The antibody Fv in this study covers a mostly helical surface of a Paenibacillus protein, the helix-turn-helix conjugative transposon-like domain-containing protein. The patch takes in a short turn, the helices flanking it and one face of the C-terminal helix. All structures and binding outcomes described here come from computation, not experiment.

Target: MEAEGTRNPEGISHQFVETVKKAQNGDKASMEDILSLFSVDIEYLSKFIMLPREEAIQTLKIELMNIVYQDL

Starting Fv: VH: QVQLVQSGAEVKKPGASVKVSCKAFGYTFTYYLMHWVRQAPGQGLEWVGWIFPYQGNTRYAQKFQGRVTMTRDTSISTAYMELSRLRSDDTAVYYCARDLSIDSQWIIAYWGQGTMVTVSS VL: DIQMTQSPSSVSASVGDRVTIACQASQSISNNLNWYQQRPGKAPQLLIYKASTLQSGVPSRFSGSGSGTDFTLTINSLQPEDFATYYCQQLRNLPVTFGGGTKLEIK

Backbone model:
């Protein structure tokens, strides 16, 4: 998976793409892995959202889940 | 308190369609997956699918693919399940049910009261 | 699809008895197993999730165990209000699937 140039700020690996595909196809562990993988980034980005911290974190998790579920 | 209130019982003929509603109270409607689960009289539970009300993404059990459509209206916190080309073996109580938490998928925790759909000639 | 097999299909027991209900998955689901109670004429209620975690408000006489393919729901000191049908449910993969149910009848 060498196609992850400048369009993806997290950098895409072979394993990450497979995890996303599994989550899209209904693999629960894969969705949990994706949420965990971005947990530090979610915490960091939550500081820049004009909402209480817990609500900002929830919003970012929901956006990530929505993105994953859209590509079916 | 989380509460899901479903529309009333329906009697339909084979070949018709039915649309069951589920109005959500006591939580942020768009944040949680909403499942639909049915139970034929005297039988066990069968998952029909879910909708993620945030943008309306859905997943259906293959058995219902092509006959079921799940939608929502976020302005009134209401989810819908429409089942078309009804047959007698679609007779069941249809439940809507919400996940326990945002990031613990498919732990189905809060259930509506159920809607009886009877399909008979 | 992951098939869930429950046993027994029904059981009769007396108040105070210890009852166990088994659930078997057709492939490993790790701890991705929920238990539900359904009283006659009512919607199911979540009892236990992730094999062994009690849902809020569920009496401590209920417990769940198992991992992989074999799971057990145990009710210690059976009470009259425990008369119901119990379902297991896997949450490892879509489609979500349930066991066939175990009807608990009180003698």
């Amino acid at each position: 998976m060498e196609a992850e140039g400048t369009r993806n700020p997290e950098g895409i690996s072979h394993q990450f793409v497979e995890t996303v595909k599994k989550a899209q196809n209904g693999d629960k562990a894969s969705m949990e892995d994706i949420l965990s993988l971005f947990s530090v980034d979610i915490e960091y980005l939550s500081k820049f959202i004009m909402l209480p911290r817990e609500e900002a974190i929830q919003t970012l998790k929901i956006e990530l889940m929505n993105i994953v579920y859209q590509d079916l | 308190q989380v509460q899901l209130v479903q529309s009333g019982a329906e009697v339909k003929k084979p070949g018709a369609s039915v649309k069951v509603s589920c109005k959500a109270f006591g939580y942020t409607f768009t944040y949680y997956l909403m499942h639909w689960v049915r139970q034929a009289p005297g039988q066990g539970l069968e998952w029909v699918g879910w909708i993620f009300p945030y943008q309306g993404n859905t997943r259906y059990a293959q058995k219902f693919q092509g006959r079921v459509t799940m939608t929502r209206d976020t302005s009134i916190s209401t989810a819908y399940m429409e089942l078309s080309r009804l047959r007698s073996d679609d007779t069941a109580v249809y439940y809507c049910a919400r996940d326990l938490s945002i990031d613990s998928q498919w732990i189905i925790a809060y259930w509506g009261q159920g809607t009886m759909v009877t399909v008979s000639s | 699809d992951i098939q869930m097999t429950q046993s027994p299909s029904s059981v009769s027991a007396s108040v105070g008895d210890r009852v166990t209900i088994a659930c078997q998955a057709s492939q490993s689901i790790s701890n991705n197993l929920n238990w539900y109670q359904q009283r006659p004429g009512k919607a199911p209620q979540l009892l236990i999730y992730k094999a062994s975690t009690l849902q809020s408000g569920v009496p401590s006489r209920f417990s769940g165990s198992g991992s992989g393919t074999d799971f057990t729901l145990t009710i210690n000191s059976l009470q009259p209000e425990d008369f119901a049908t119990y379902y297991c449910q896997q949450l490892r993969n879509l489609p979500v699937t349930f066991g066939g149910g175990t009807k608990l009848e009180i003698k």

Residues are numbered sequentially along each chain. The heavy chain lies along the target from Gln58 to Tyr69, and both chains meet the turn from Gly26 to Lys28. Each round compares a mutation with the parent, the best design so far.

## Round 1: heavy-chain W106E

Trp106 in CDR-H3 rests against target Gly26 and Lys28. With glutamate in its place, predicted affinity decreases sharply. The variant has no reliable pose, probably because a small, charged side chain cannot replace the broad indole surface at the turn.

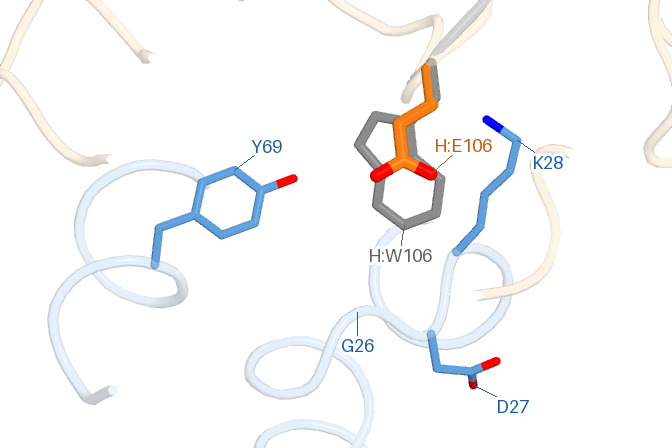
Heavy-chain W106E laid onto the parent's pose, with the old side chain gray, the new one orange and target Gly26, Asp27, Lys28 and Tyr69 blue. Each close-up shows one of several predicted models, with close polar atoms joined by dashes; the text follows the consensus of the predictions, so the two can differ.

## Round 2: heavy-chain N57M

Asn57 in CDR-H2 hydrogen-bonds to target Asn66 and touches Tyr69. The methionine variant ranks far lower than the parent, and its placement is uncertain. Methionine is longer and lacks the amide, which suggests that this site needs a compact polar partner.

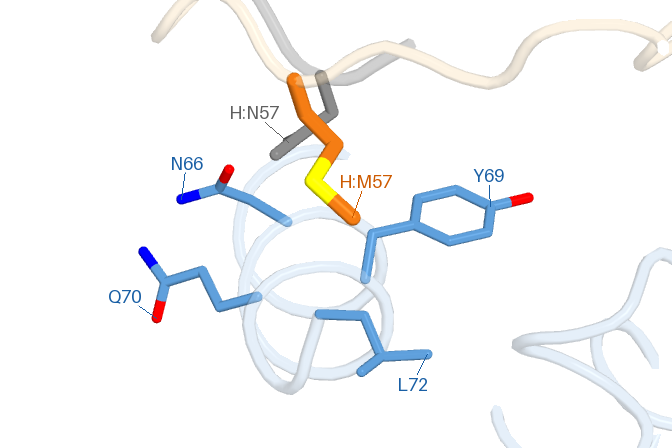
Heavy-chain N57M beside target Asn66, Tyr69 and Gln70.

## Round 3: light-chain R92G

Arg92 in CDR-L3 forms a salt bridge with target Asp27 and a main-chain hydrogen bond with Lys28. Glycine is predicted to weaken binding. No dependable pose emerges, but losing the charge pair and loosening the loop are both plausible causes.

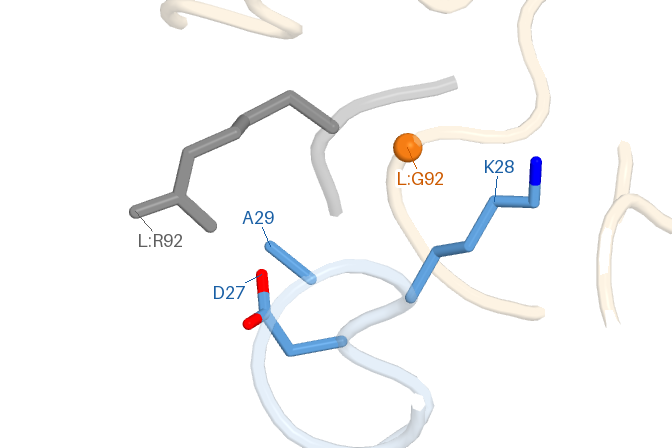
Light-chain R92G near target Asp27, Lys28 and Ala29.

## Round 4: light-chain R92Y

Tyrosine now replaces the same arginine, the partner of target Asp27 and Lys28. This variant scores far below the parent and also lacks a well-defined pose. Bulk alone appears insufficient: neither glycine nor tyrosine offers a positive charge to Asp27.

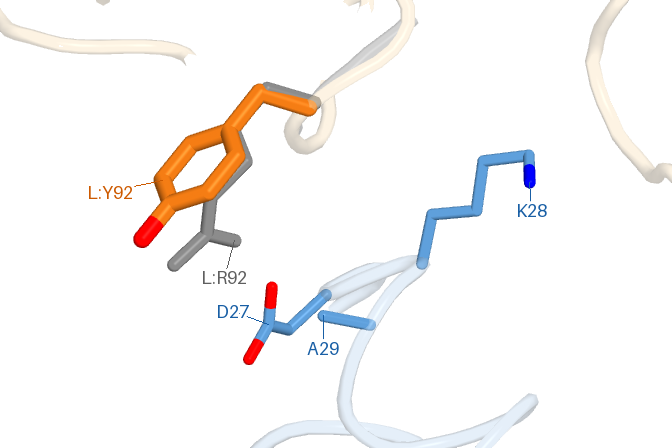
Light-chain R92Y near target Asp27, Lys28 and Ala29.

## Round 5: light-chain L91S

Leu91 in CDR-L3 lies against target Lys28. With serine, the modelled interface improves, and the variant becomes the parent.

Ser91 hydrogen-bonds to Lys28 through its backbone and side chain, and light-chain Asn32 also gains a bond to that lysine. A salt bridge from light-chain Lys50 to target Glu32 disappears. The more polar setting for the lysine's charged tip seems to outweigh that loss.

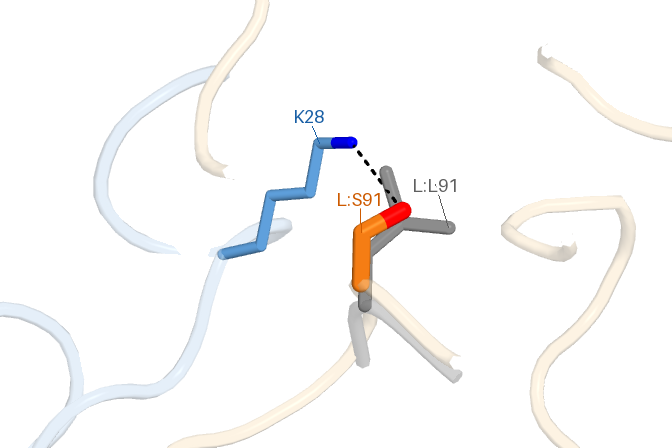
Light-chain L91S beside target Lys28.

## Round 6: heavy-chain I107F

Ile107 in CDR-H3 only grazes target Lys28. Phenylalanine here ranks lower, although its ring makes fuller contact with the lysine. The contacts do not explain the decline; crowding within the antibody is one possibility.

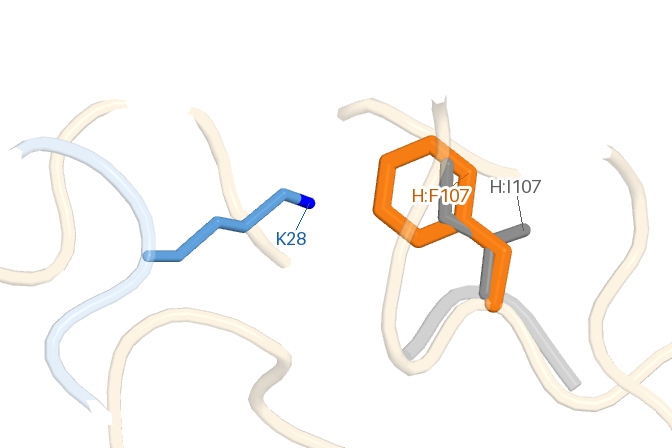
Heavy-chain I107F beside target Lys28.

## Round 7: heavy-chain Y31D

In the current parent, Tyr31 of CDR-H1 hydrogen-bonds to target Thr59 and leans on Ile62. Predicted affinity increases with aspartate, and the mutation is carried forward. Asp31 keeps the Ile62 contact and bonds to Gln58 instead of Thr59. A short, acidic side chain may suit this edge of the site better than a large ring.

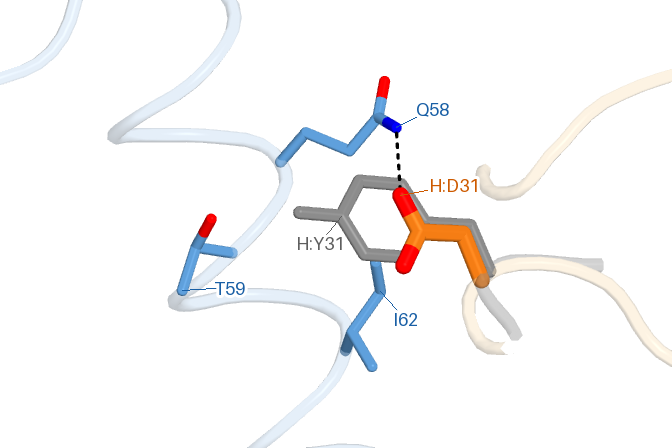
Heavy-chain Y31D with target Gln58, Thr59 and Ile62.

## Round 8: light-chain N32D

Asn32 in CDR-L1 hydrogen-bonds to target Lys28. Aspartate leaves predicted affinity essentially unchanged, so the parent stays. Asp32 contacts the lysine and forms a salt bridge with it, but light-chain Arg92 loses its bridge to target Asp27. The gain and the loss may cancel.

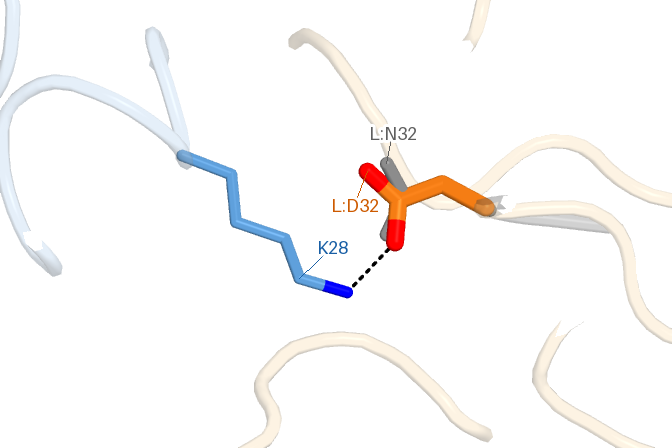
Light-chain N32D next to target Lys28.

## Round 9: heavy-chain Q105F

Gln105 in CDR-H3 touches and hydrogen-bonds to target Tyr69, while its backbone bonds to Lys28. Phenylalanine is predicted to strengthen binding, and this variant takes over as parent.

The backbone bond survives, and the ring settles among target Lys28, Met31, Leu35 and Met65. Heavy-chain Phe52 gains contact with Tyr69, and light-chain Asn32 sits more snugly against Lys28. Heavy-chain Ile102 loses touch with Met65, and light-chain Ser91 loses its backbone bond to Lys28. Burial of the largely hydrophobic patch between the helices is the likely benefit.

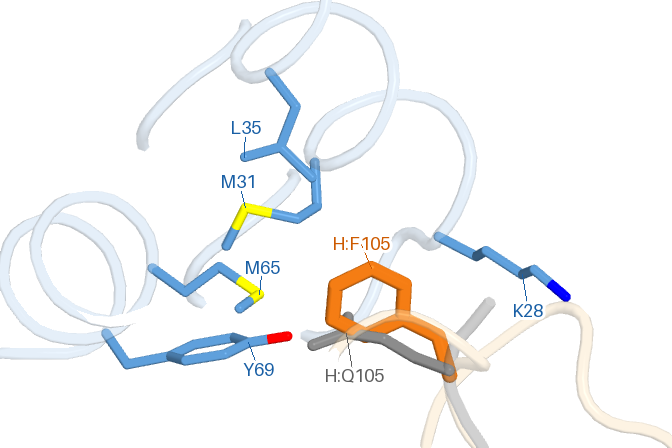
Heavy-chain Q105F among target Lys28, Met31, Leu35, Met65 and Tyr69.

## Round 10: light-chain N32E

Asn32 now both touches and hydrogen-bonds to target Lys28. The glutamate variant scores below the parent. It forms a salt bridge with Lys28, and light-chain Ser91 regains its backbone bond, but the new carboxylate lies close to the target's own Glu32. Repulsion at this longer reach could explain why glutamate is costly where aspartate was neutral.

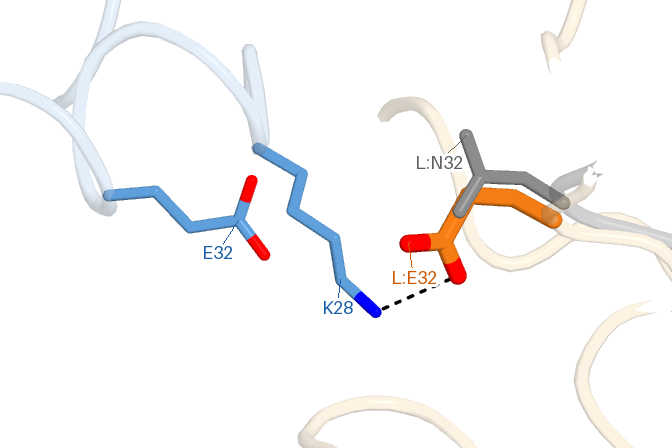
Light-chain N32E with target Lys28 and Glu32.

## Round 11: heavy-chain Q55K

Gln55 in CDR-H2 sits against target Asn66. Lysine ranks about level with the parent and is not kept. It preserves that contact and adds a salt bridge to target Glu63, while light-chain contacts around Lys28 shift. An exposed charge pair may barely repay the cost of shedding water and ordering a flexible side chain.

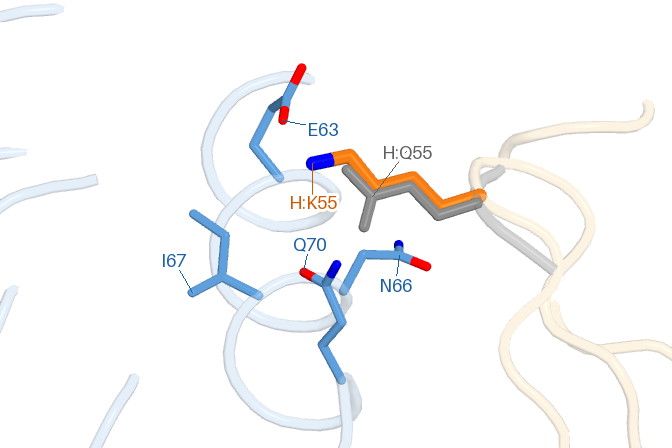
Heavy-chain Q55K near target Glu63, Asn66, Ile67 and Gln70.

## Round 12: heavy-chain W50S

Trp50 in CDR-H2 presses against target Tyr69. On mutation to serine, the modelled interface deteriorates markedly. Ser50 makes no lasting contact with the target, and heavy-chain Phe52 also loses Tyr69. New contacts elsewhere, including heavy-chain Leu33 against that tyrosine, do not compensate. The indole probably supports an aromatic cradle around Tyr69.

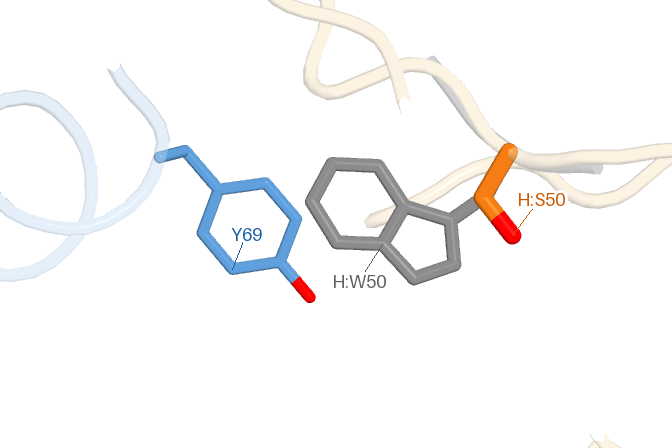
Heavy-chain W50S beside target Tyr69.

## Round 13: heavy-chain D31K

In this parent, Asp31 touches target Ile62 but no longer bonds to Gln58. Predicted affinity decreases steeply with lysine. Lys31 still touches Ile62, so direct contacts offer no explanation. Longer-range electrostatics or a preference for a short side chain would fit aspartate outranking both tyrosine and lysine.

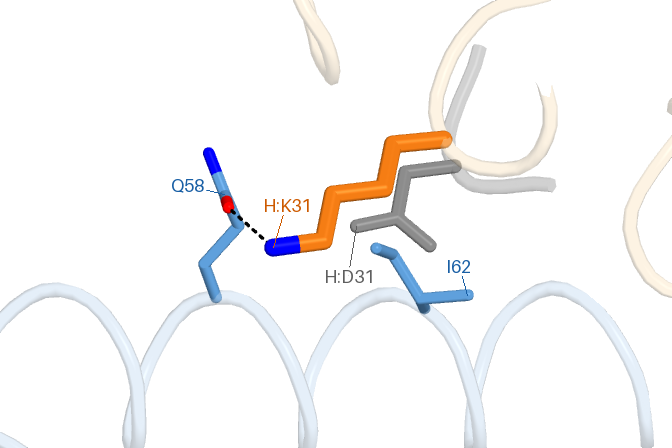
Heavy-chain D31K with target Gln58 and Ile62.

## Round 14: heavy-chain R59K

Arg59 in CDR-H2 hydrogen-bonds to the backbones of target Gln24 and Tyr69, lies against Tyr69 and pairs with Asp71. Lysine is predicted to weaken binding. Only the bond to Gln24 remains, implying that the flat, branched guanidinium group links partners that a simple amine cannot reach together.

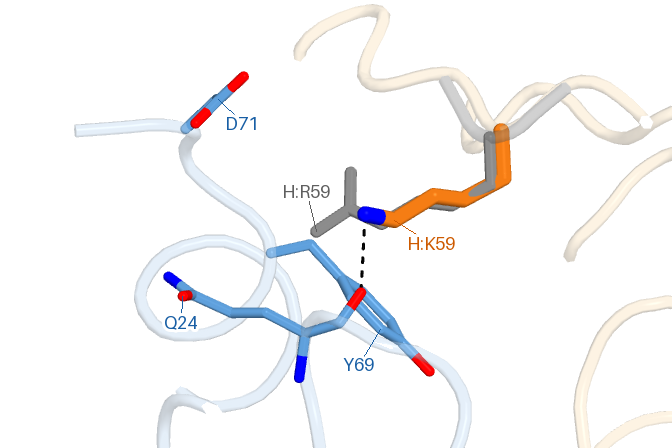
Heavy-chain R59K among target Gln24, Tyr69 and Asp71.

## Round 15: heavy-chain Q55T

Threonine replaces Gln55, which rests on target Asn66. The variant ranks far lower than the parent.

Thr55 keeps the contact and adds a hydrogen bond to Asn66. Elsewhere in the heavy chain, Ile102 and Trp106 gain contacts, but Asn57 loses its packing with target Tyr69, Arg59 its bond to the Tyr69 backbone, and Phe105 its contact with Leu35. Since the long lysine is tolerated, short, β-branched threonine may shift the loop and disturb the wider fit.

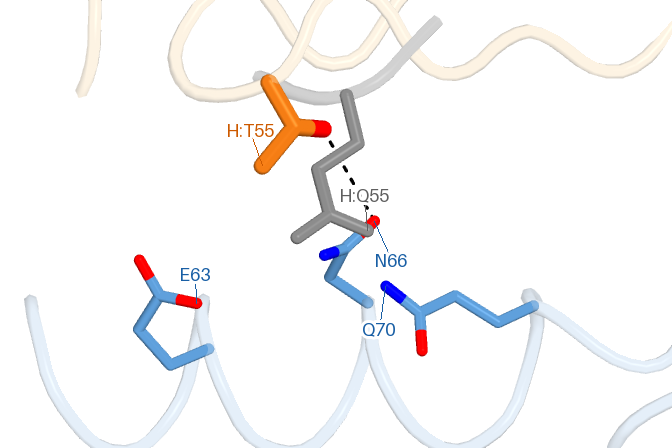
Heavy-chain Q55T near target Glu63, Asn66 and Gln70.

## The resulting design

The best design is the round 9 variant, combining light-chain L91S with heavy-chain Y31D+Q105F. It scores far above the starting Fv, and its interface is modelled with confidence.

Final Fv: VH: QVQLVQSGAEVKKPGASVKVSCKAFGYTFTDYLMHWVRQAPGQGLEWVGWIFPYQGNTRYAQKFQGRVTMTRDTSISTAYMELSRLRSDDTAVYYCARDLSIDSFWIIAYWGQGTMVTVSS VL: DIQMTQSPSSVSASVGDRVTIACQASQSISNNLNWYQQRPGKAPQLLIYKASTLQSGVPSRFSGSGSGTDFTLTINSLQPEDFATYYCQQSRNLPVTFGGGTKLEIK

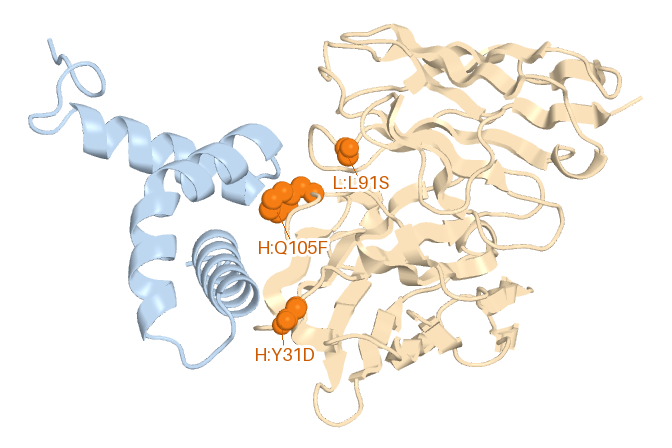
The whole final complex, with the target pale blue, the Fv pale orange and the side chains changed from the start as orange spheres.

## What the target asks of a binder

Along the C-terminal helix, the predictions favor aromatic packing edged with well-placed polar groups. In the heavy chain, Trp50 and Phe52 cradle target Tyr69, and Phe105 covers Met31, Leu35 and Met65. Heavy-chain Asn57 supplies an amide for target Asn66, while Arg59 links Gln24, Tyr69 and Asp71. Aspartate is preferred at heavy-chain position 31, and glutamine or lysine at 55. Heavy-chain Tyr54, Ile102 and Asp103 also contact this helix but remain untested.

At the turn, the predictions favor heavy-chain Trp106 against target Gly26 and Lys28, light-chain Arg92 opposite Asp27, and small polar residues at light-chain positions 32 and 91 near Lys28.

They disfavor trading either tryptophan for a smaller polar residue, removing the charge at light-chain 92, or bringing an acid close to target Glu32. In the heavy chain, they also count against lysine at 31 or 59, threonine at 55, methionine at 57 and phenylalanine at 107. An added salt bridge or hydrogen bond does not by itself raise predicted affinity, so each must be weighed against what shifts around it.